# Minibinder design against a putative NifX family protein

Target, a putative Fe-Mo cluster-binding NifX family protein from Parvibacter caecicola (possibly one domain of it): MKIAVACEGGGVVSSKPGHCSSFVCYTVDKGIVTDCRNLPVFDNTPQKAAGILKALGLDALIAAGIDDELSQDLSDGQIEVVLRDGGAVREELEDYLNCLMSGEEEDYLD

Starting binder, 63 residues: SAERALLKRILKIELPDATDAEIDELMRRLAESGIPENSPEYNALMLKLMREVKDAVEARKAN

Folding the sequences together gives this model.
């Protein structure tokens, strides 16, 4: 599973992934982060961001906000947009993963 | 390798006016640095090299 977090510097989730300074790219296997790489984006634009995110082969993008056009572009590329309230990148990623794993575990409780 | 091909695609998106030679040289300098790809030092070097390429592109447009 590949997840990117839009980052605006200082490890903070960006509300504008078409204008953010980097994407932090995570590879997650069975709820465990197995790889973490930062991808800087020079002079970001919505068109660059869409191209980069699609090329990365992501399952999801975590952001604190997103405009409708970029959101539609990512959905067309089968990338889920996950909106969070903006905070530390690592914390928001871990909260998302915990919600996924805990929700699945709750659903299968006997 | 699939990772090099991906990085090259991304760099071409970020630096659309850069030549293939400039992108290849950037990637070569990253690889020769010995800096781990998951480190902040790698990110900093990548940004520095991208800025150098952008400056070279702008200089040749000004001529």
């Amino acid at each position: 599973m590949k997840i990117a977090v839009a980052c605006e510097g200082g490890g903070v989730v960006s509300s504008k992934p078409g204008h953010c300074s980097s994407f932090v790219c995570y590879t997650v296997d069975k709820g465990i982060v197995t790889d973490c790489r930062n991808l800087p984006v020079f002079d970001n634009t919505p068109q660059k961001a869409a191209g980069i995110l699609k090329a990365l082969g992501l399952d999801a993008l975590i952001a604190a906000g997103i405009d409708d056009e970029l959101s539609q572009d990512l959905s067309d590329g089968q990338i889920e947009v996950v909106l969070r309230d903006g905070g530390a990148v690592r914390e928001e990623l871990e909260d998302y993963l915990n919600c996924l794993m805990s929700g699945e575990e709750e659903d299968y409780l006997d | 390798s699939a990772e090099r091909a991906l990085l090259k695609r991304i760099l071409k998106i970020e630096l659309p006016d850069a030549t293939d030679a400039e992108i290849d040289e950037l990637m070569r300098r990253l690889a020769e640095s010995g800096i781990p790809e998951n480190s902040p030092e790698y990110n900093a070097l990548m940004l520095k090299l991208m800025r150098e390429v952008k400056d070279a592109v702008e200089a040749r447009k000004a001529n």

The site on the target comprises a strand from Asp35 to Pro40, a loop of Val41, Phe42 and Asp43, and a helix bearing Lys48, Ile52, Ala55 and Leu56. The starting binder sets Ile10, Ile13 and Glu14 of its first helix against the target helix, while its third helix covers target Asn38, Pro40 and Phe42. All structures and effects on binding described here are computed predictions, not laboratory measurements.

## p.Lys54His

Following p.Lys54His, the binder is predicted to bind the target more tightly, and the mutation is kept. In the binder's third helix, Lys54 packs against target Phe42 and forms a salt bridge with target Asp43. Histidine gives up the salt bridge but retains the packing. Its compact ring may be a better partner for the aromatic side chain than a flexible lysine is.

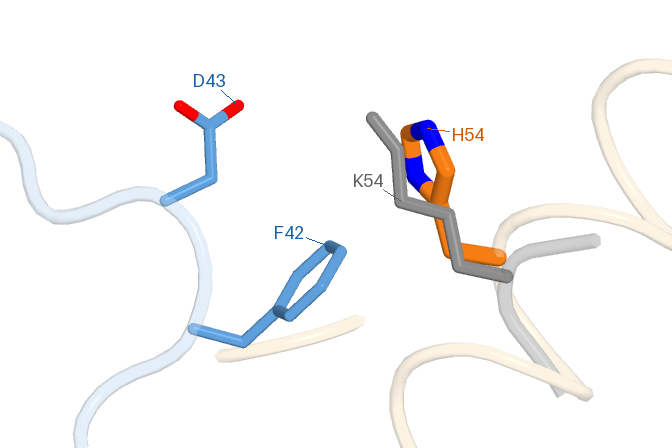
p.Lys54His beside target Phe42 and Asp43, with the old side chain in gray, the new one in orange and target residues in blue. Only one of the repeated predictions is pictured each time, with dashes for its possible hydrogen bonds; only those that persist from model to model count as bonds in the text.

## p.Glu14Met

The p.Glu14Met mutation yields a binder expected to grip more firmly than the best design so far, and it is carried forward. Glu14 lies against target Val41 and Ile52 and hydrogen-bonds to the backbone of Phe42. Methionine loses that bond but adds packing on Phe42, which binder Leu15 now also reaches. The likely benefit is that a nonpolar chain replaces a charge in largely hydrophobic surroundings.

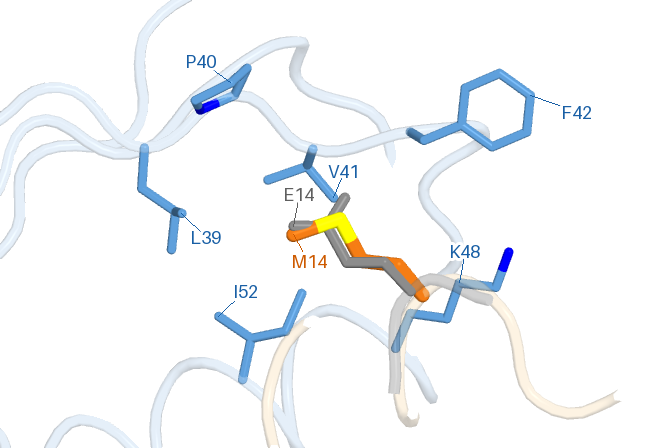
p.Glu14Met among target Leu39, Val41, Phe42 and Ile52.

## p.Pro16Ala

With p.Pro16Ala, predicted affinity falls, so proline stays. Pro16, in the loop after the binder's first helix, only grazes target Lys48, and alanine makes no lasting contact. So small a change hardly explains the result; proline's rigidity may help hold the loop in shape.

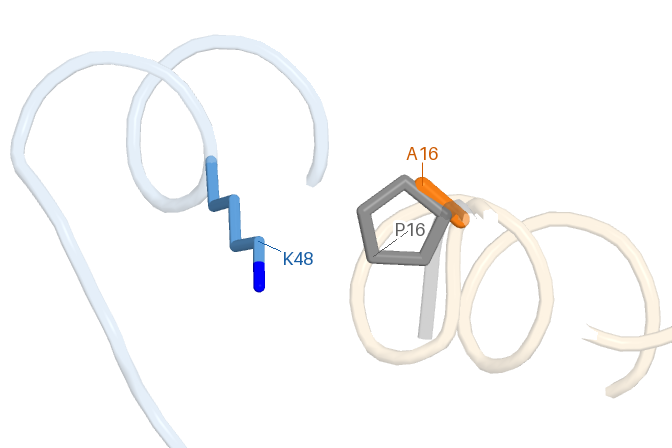
p.Pro16Ala near target Lys48.

## p.Ile35Leu/p.Pro36Lys/p.Arg51Lys

After p.Ile35Leu/p.Pro36Lys/p.Arg51Lys, the model predicts tighter binding, and all three mutations are adopted. Binder loop positions 35 and 36 stay clear of the target, and Lys51 rests on target Phe42 as arginine does. The new contacts come from binder Asn38, which lies against target Arg37 and hydrogen-bonds to the backbone of target Cys36 and Asn38. Removing the proline may let the loop settle onto the strand, but no mutation is tested alone.

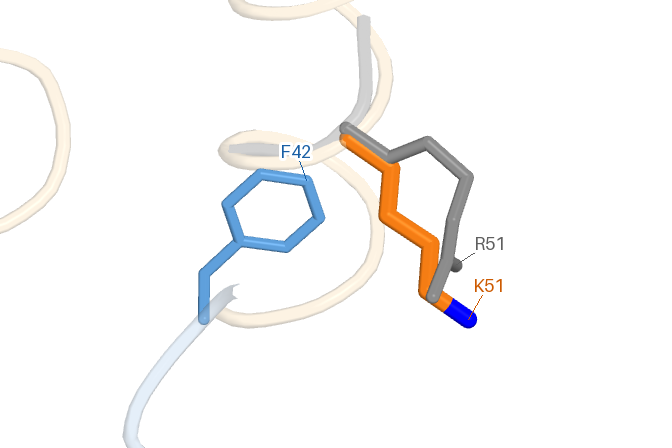
p.Arg51Lys against target Phe42.

## p.Lys51Asn/p.His54Phe

The pair p.Lys51Asn/p.His54Phe gives a binder predicted to hold the target far less firmly, and it is discarded. Both original residues pack on target Phe42, but the variant has no reliable placement from which to read new contacts. Asparagine may be too short to reach the ring, and phenylalanine offers no polar group to nearby target Asp43. Either could be responsible.

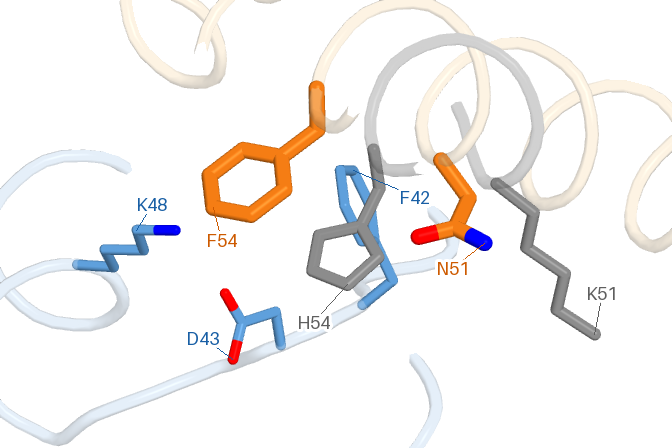
p.Lys51Asn/p.His54Phe with target Phe42, Asp43 and Lys48.

## p.Leu6Pro/p.Leu47Glu

Through p.Leu6Pro/p.Leu47Glu, computed affinity rises, making this the best design so far. Leu6 sits against target Ala55, whereas Pro6 just brushes target Arg37. Glu47 covers both target Pro40 and Phe42, where Leu47 at this stage covers only Phe42.

Binder Arg4 also gains a salt bridge with target Asp35, despite lying near the like-charged Arg37, while the first helix sheds some contacts with the target helix. Proline may redirect the N-terminal loop toward the strand, though the two mutations cannot be separated.

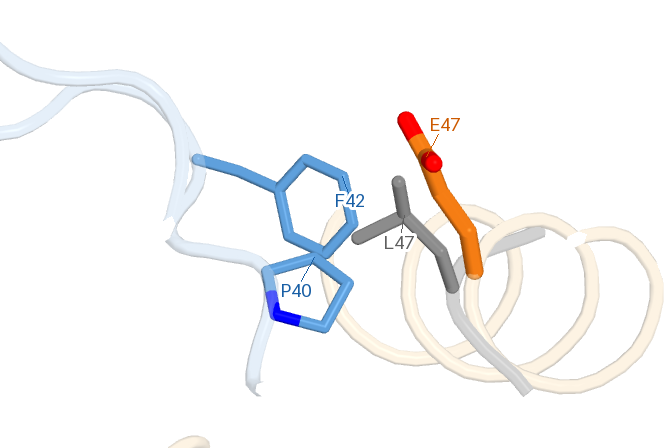
p.Leu47Glu beside target Pro40 and Phe42, with the old binder superposed on the new pose.

## p.Met14Phe/p.Glu47Ile/p.His54Thr

Following p.Met14Phe/p.Glu47Ile/p.His54Thr, binding is predicted to be much weaker, and the variant is dropped. In the best design so far, Met14 nestles against target Leu39 and Ile52, Glu47 covers Pro40 and Phe42, and His54 both packs on Phe42 and hydrogen-bonds to Asp43. The model cannot place the variant with confidence. A rigid ring may crowd position 14, and the shorter, branched replacements may fail to reach the target loop.

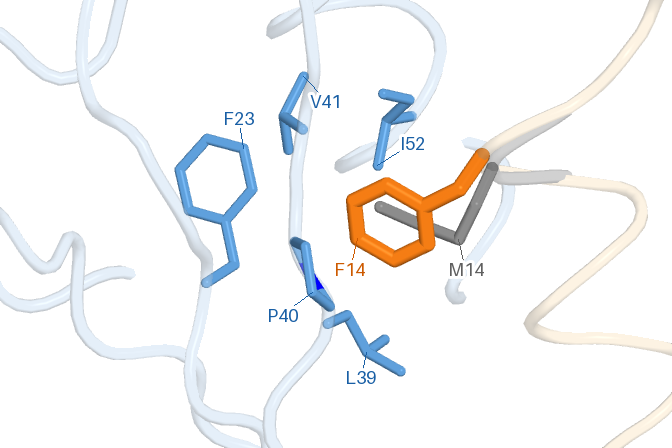
p.Met14Phe near target Leu39, Val41 and Ile52, with the variant superposed on the earlier design's pose.

## p.Glu47Tyr

The p.Glu47Tyr mutation yields a binder expected to grip about as firmly as the best design so far, so glutamate remains. Tyrosine packs on the same target residues, Pro40 and Phe42. This suggests that the position supplies contact surface and does not depend on a negative charge.

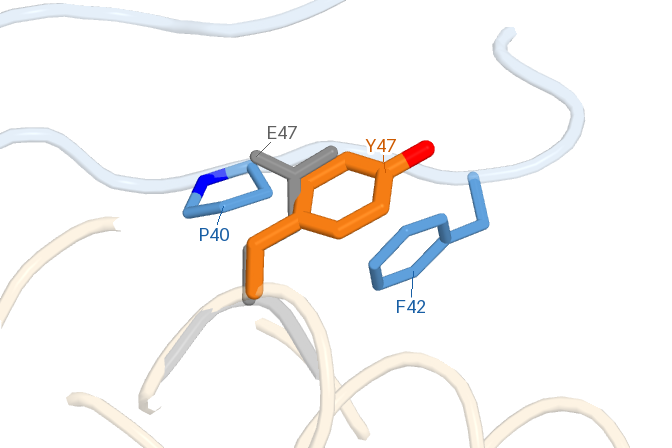
p.Glu47Tyr against target Pro40 and Phe42.

## p.Ala2Pro/p.Arg9Glu/p.Lys12Gln/p.Ser33Ala

With p.Ala2Pro/p.Arg9Glu/p.Lys12Gln/p.Ser33Ala, predicted affinity rises, and all four mutations are carried forward. They lie in the binder's N-terminal loop and first two helices, and none touches the target consistently before or after. Contacts therefore do not explain the gain, which might reflect the binder's own conformation or its more negative charge.

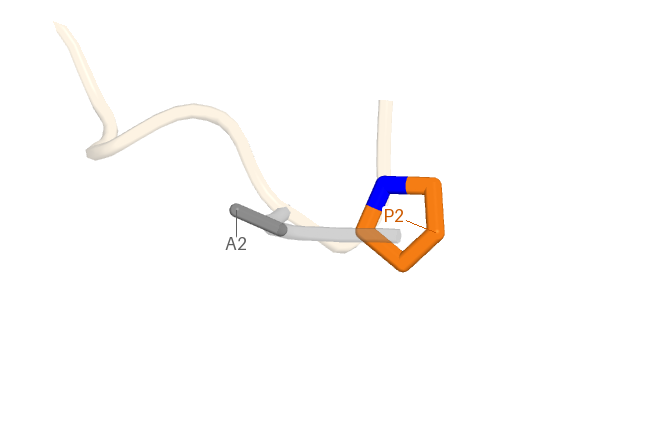
p.Ala2Pro, with the old binder superposed on the new pose and no target residue close enough to draw.

## p.Ile13Lys/p.Glu47Met

After p.Ile13Lys/p.Glu47Met, the binder is expected to bind far less tightly, and neither mutation is kept. Ile13 fits against target Ile52, Ala55 and Leu56. Lysine trades Leu56 for Gly51, and Met47 keeps target Pro40 but loses Phe42. The binder shifts, breaking the salt bridge from its Arg4 to target Asp35. A charge on the hydrophobic face of the target helix is a plausible cause, although position 47 may contribute.

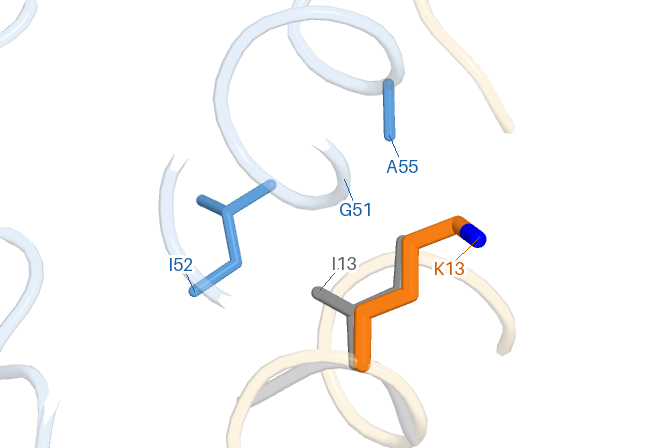
p.Ile13Lys beside target Gly51, Ile52 and Ala55, with the old binder superposed on the new pose.

## p.Met14Glu/p.Asn43Thr/p.Met46Ile/p.Lys51Gln

The set p.Met14Glu/p.Asn43Thr/p.Met46Ile/p.Lys51Gln produces a much looser predicted grip and is rejected. Glu14 retains target Ile52 and forms a hydrogen bond from its backbone to target Lys48, but loses Leu39. Thr43 still skims target Asn38, Ile46 loses methionine's faint contacts, and Gln51 stays on target Phe42. The binder moves, with its Arg4 turning toward target Leu56. Restoring a charge at position 14 probably hurts, given the earlier result there.

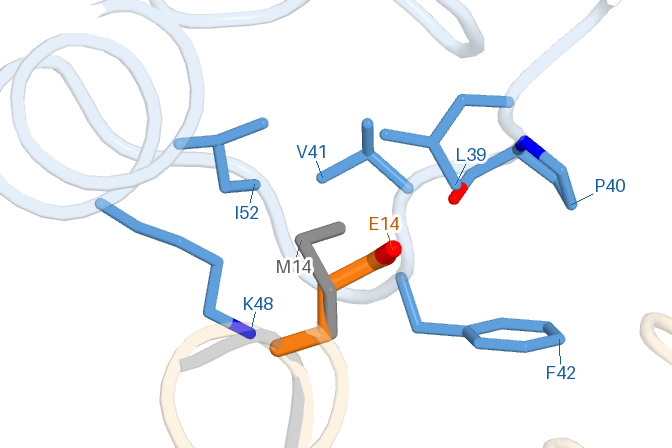
p.Met14Glu among target Leu39, Val41, Lys48 and Ile52, with the old binder superposed on the new pose.

## p.Arg4Asn/p.Met14Arg/p.Asn43Tyr

Through p.Arg4Asn/p.Met14Arg/p.Asn43Tyr, modelled affinity falls steeply, and the best design so far stands. No dependable binding arrangement emerges. Asn4 cannot form arginine's salt bridge with target Asp35, Arg14 brings a bulky charge to a position facing target Leu39 and Ile52, and Tyr43 enlarges a residue that only skims target Asn38. Any of these could contribute.

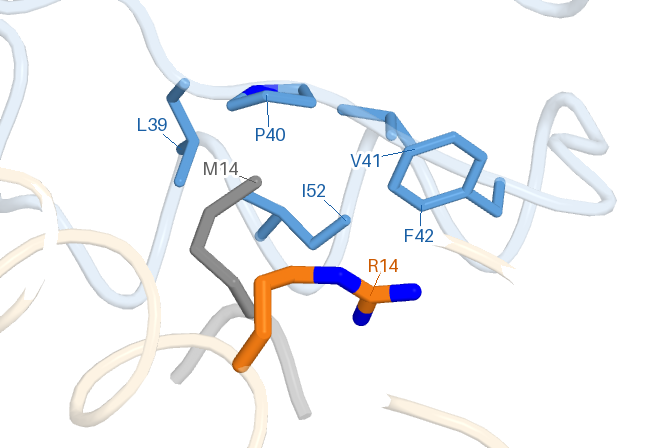
p.Met14Arg with target Leu39, Val41, Phe42 and Ile52.

## p.Met14Gln

Following p.Met14Gln, the binder is predicted to bind far less tightly, so methionine stays. Glutamine hydrogen-bonds to the backbone of target Pro40 and Phe42 and packs on Val41 and Ile52. However, it loses target Leu39, as does binder Ile10, and binder Ile13 leaves target Leu56. Because glutamine is close to methionine in size, this single mutation suggests that nonpolar packing matters more here than added hydrogen bonds.

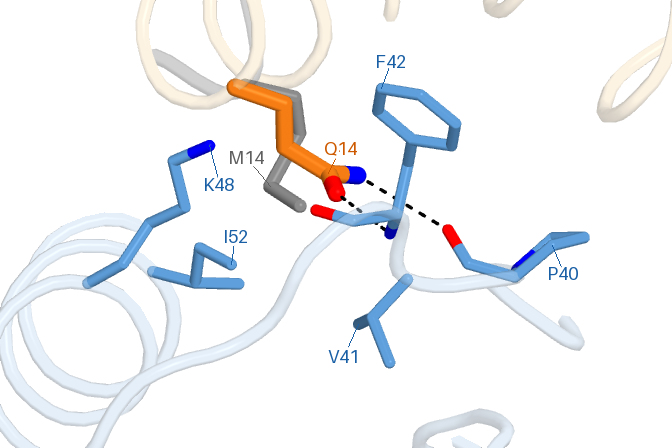
p.Met14Gln beside target Pro40, Val41, Phe42 and Ile52, with the old binder superposed on the new pose.

## p.Leu7Asp/p.Ile13Met/p.Met50Ile/p.Lys51Ile

The combination p.Leu7Asp/p.Ile13Met/p.Met50Ile/p.Lys51Ile yields a binder expected to grip much less firmly, and it is set aside. Asp7, like leucine, makes only glancing contact with target Arg37. Met13 exchanges target Leu56 for Gly51, Ile50 keeps target Pro40 but loses Phe42, and Ile51 scarcely reaches Phe42. The binder shifts and loses its Arg4 salt bridge. Although the causes are entangled, the result suggests that hydrophobicity needs the appropriate shape and reach.

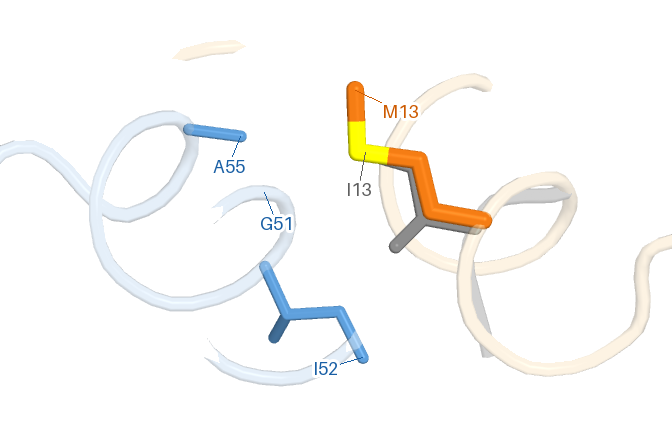
p.Ile13Met against target Gly51, Ile52 and Ala55, with the old binder superposed on the new pose.

## p.Met14Val

With p.Met14Val, predicted affinity falls, and the mutation is not kept. Valine still contacts target Leu39 and Ile52, and its backbone hydrogen-bonds to target Lys48. The penalty is smaller than for glutamine, consistent with a preference for nonpolar residues. Valine presumably fills the space less fully than methionine and is also less favorable in a helix.

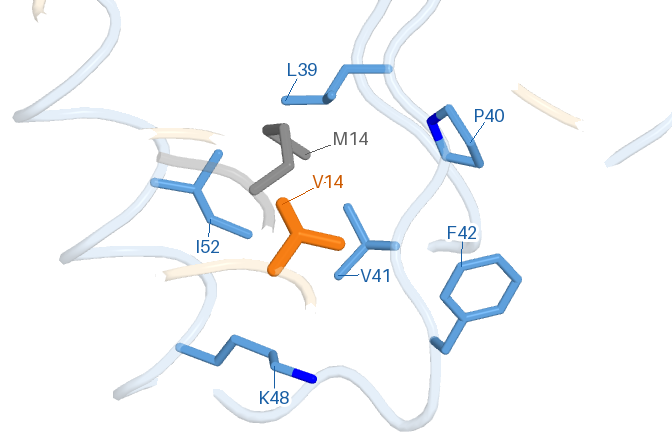
p.Met14Val among target Leu39, Lys48 and Ile52.

## p.Arg4Ala/p.Met14Gln/p.Glu47Met/p.Met50Thr

After p.Arg4Ala/p.Met14Gln/p.Glu47Met/p.Met50Thr, the model predicts far weaker binding, and the variant is discarded. Ala4 has no hold on target Asp35, and Gln14 again swaps target Leu39 for bonds to the target backbone. Met47 preserves contact with target Pro40 and Phe42, while Thr50 retains only Phe42. The binder shifts, taking its Ile13 off target Ala55 and Leu56. Gln14 alone carries a large predicted penalty, so little can be concluded about the other three.

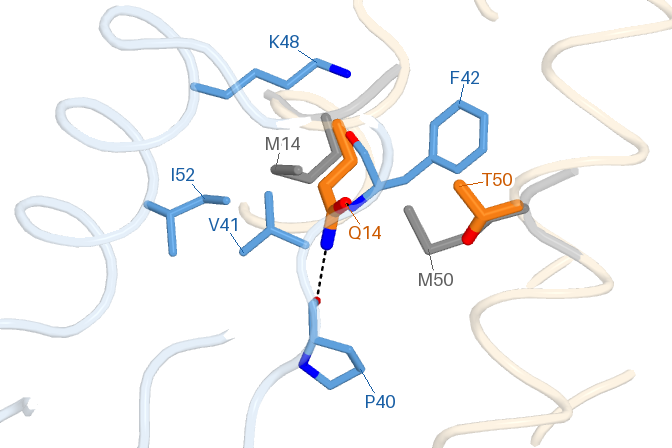
p.Met14Gln/p.Met50Thr near target Pro40, Val41, Phe42 and Ile52, with the old binder superposed on the new pose.

## p.Ala5Lys/p.Asn38His

The pair p.Ala5Lys/p.Asn38His gives a looser predicted grip than the best design so far and is dropped. The backbone of Ala5 hydrogen-bonds to target Arg37. Lys5 loses that bond, packs on target Leu56 and approaches the like-charged target Lys2. His38 keeps asparagine's bond to the backbone of target Cys36, and adds a hydrogen bond to Asp35 and packing on Arg37. Repulsion and the lost bond at position 5 may outweigh those additions, but neither mutation is isolated.

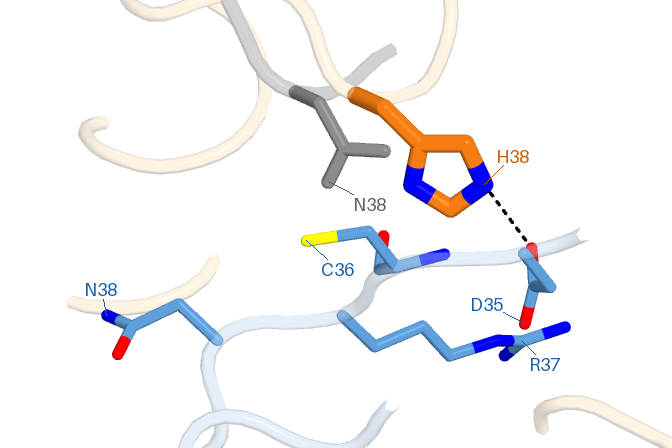
p.Asn38His beside target Asp35, Cys36 and Arg37.

## p.Ala62Gln

With p.Ala62Gln, computed affinity holds roughly steady, and alanine is retained. Position 62 lies at the far end of the binder's third helix, where neither side chain engages the target.

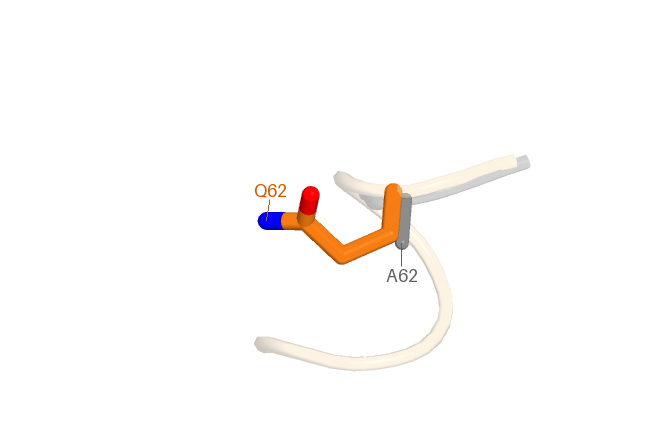
p.Ala62Gln, with no target residue close enough to draw.

## p.Pro6His/p.Leu7Asn/p.Asn38Leu/p.Asn43His

Following p.Pro6His/p.Leu7Asn/p.Asn38Leu/p.Asn43His, the binder is expected to bind far less tightly, and none of the mutations is adopted. His6, like proline, only brushes target Arg37. Asn7 gains a hydrogen bond to that arginine, and His43 gains hydrogen bonds to target Asn38. However, Leu38 lacks asparagine's bond to the backbone of target Cys36, and binder Arg4 loses its salt bridge with target Asp35. The new bonds apparently do not compensate for these losses.

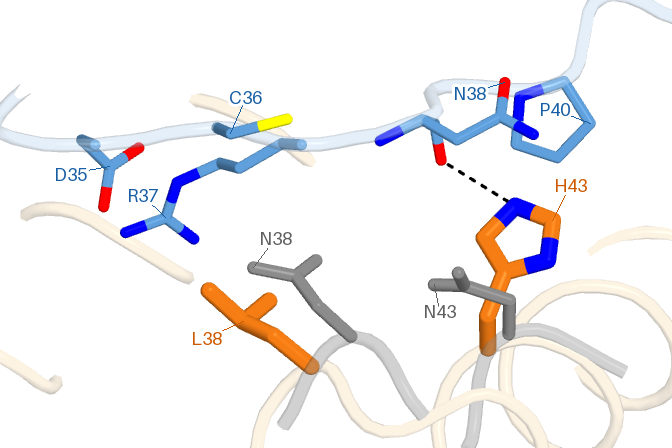
p.Asn38Leu/p.Asn43His along target Asp35, Cys36, Arg37 and Asn38.

## Final design

The best design overall is the variant completed by p.Ala2Pro/p.Arg9Glu/p.Lys12Gln/p.Ser33Ala. It also carries p.Leu6Pro/p.Glu14Met/p.Ile35Leu/p.Pro36Lys/p.Leu47Glu/p.Arg51Lys/p.Lys54His. It is predicted to bind far more tightly than the starting binder, with a confidently modelled interface.

Final sequence: SPERAPLKEILQIMLPDATDAEIDELMRRLAEAGLKENSPEYNALMEKLMKEVHDAVEARKAN

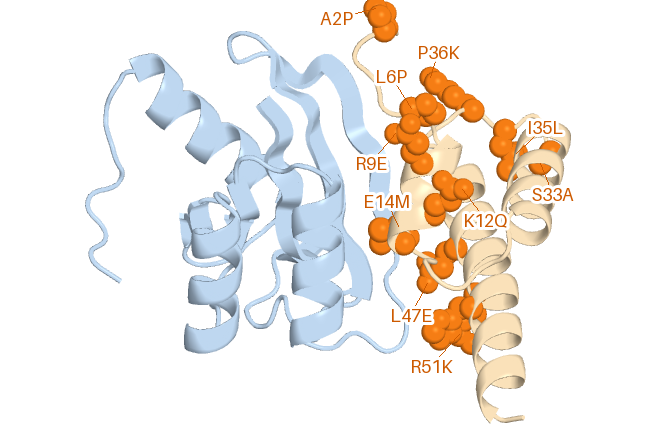
The final complex, with the target in pale blue, the binder in pale orange and side chains that differ from the start as orange spheres.

## What the target wants from a binder

The predictions favor hydrophobic packing on target Leu39, Ile52, Ala55 and Leu56, supplied by binder Ile10, Ile13 and Met14. The evidence is clearest at position 14, where long, flexible, nonpolar methionine outperforms glutamate, glutamine and valine in single mutations. Isoleucine appears to suit position 13, although its alternatives appear only in combinations.

Around target Pro40 and Phe42, the predictions favor side chains with enough reach: glutamate or tyrosine at binder position 47, methionine at 50, lysine at 51 and histidine at 54, which can also hydrogen-bond to target Asp43. Along the target strand, they favor keeping the salt bridge from binder Arg4 to Asp35 and the hydrogen bond from binder Asn38 to the Cys36 backbone. Proline is preferred to alanine at binder position 16.

The predictions argue against polar or charged residues in the hydrophobic patch, shorter side chains around target Phe42, and new hydrogen bonds gained at the cost of these established contacts.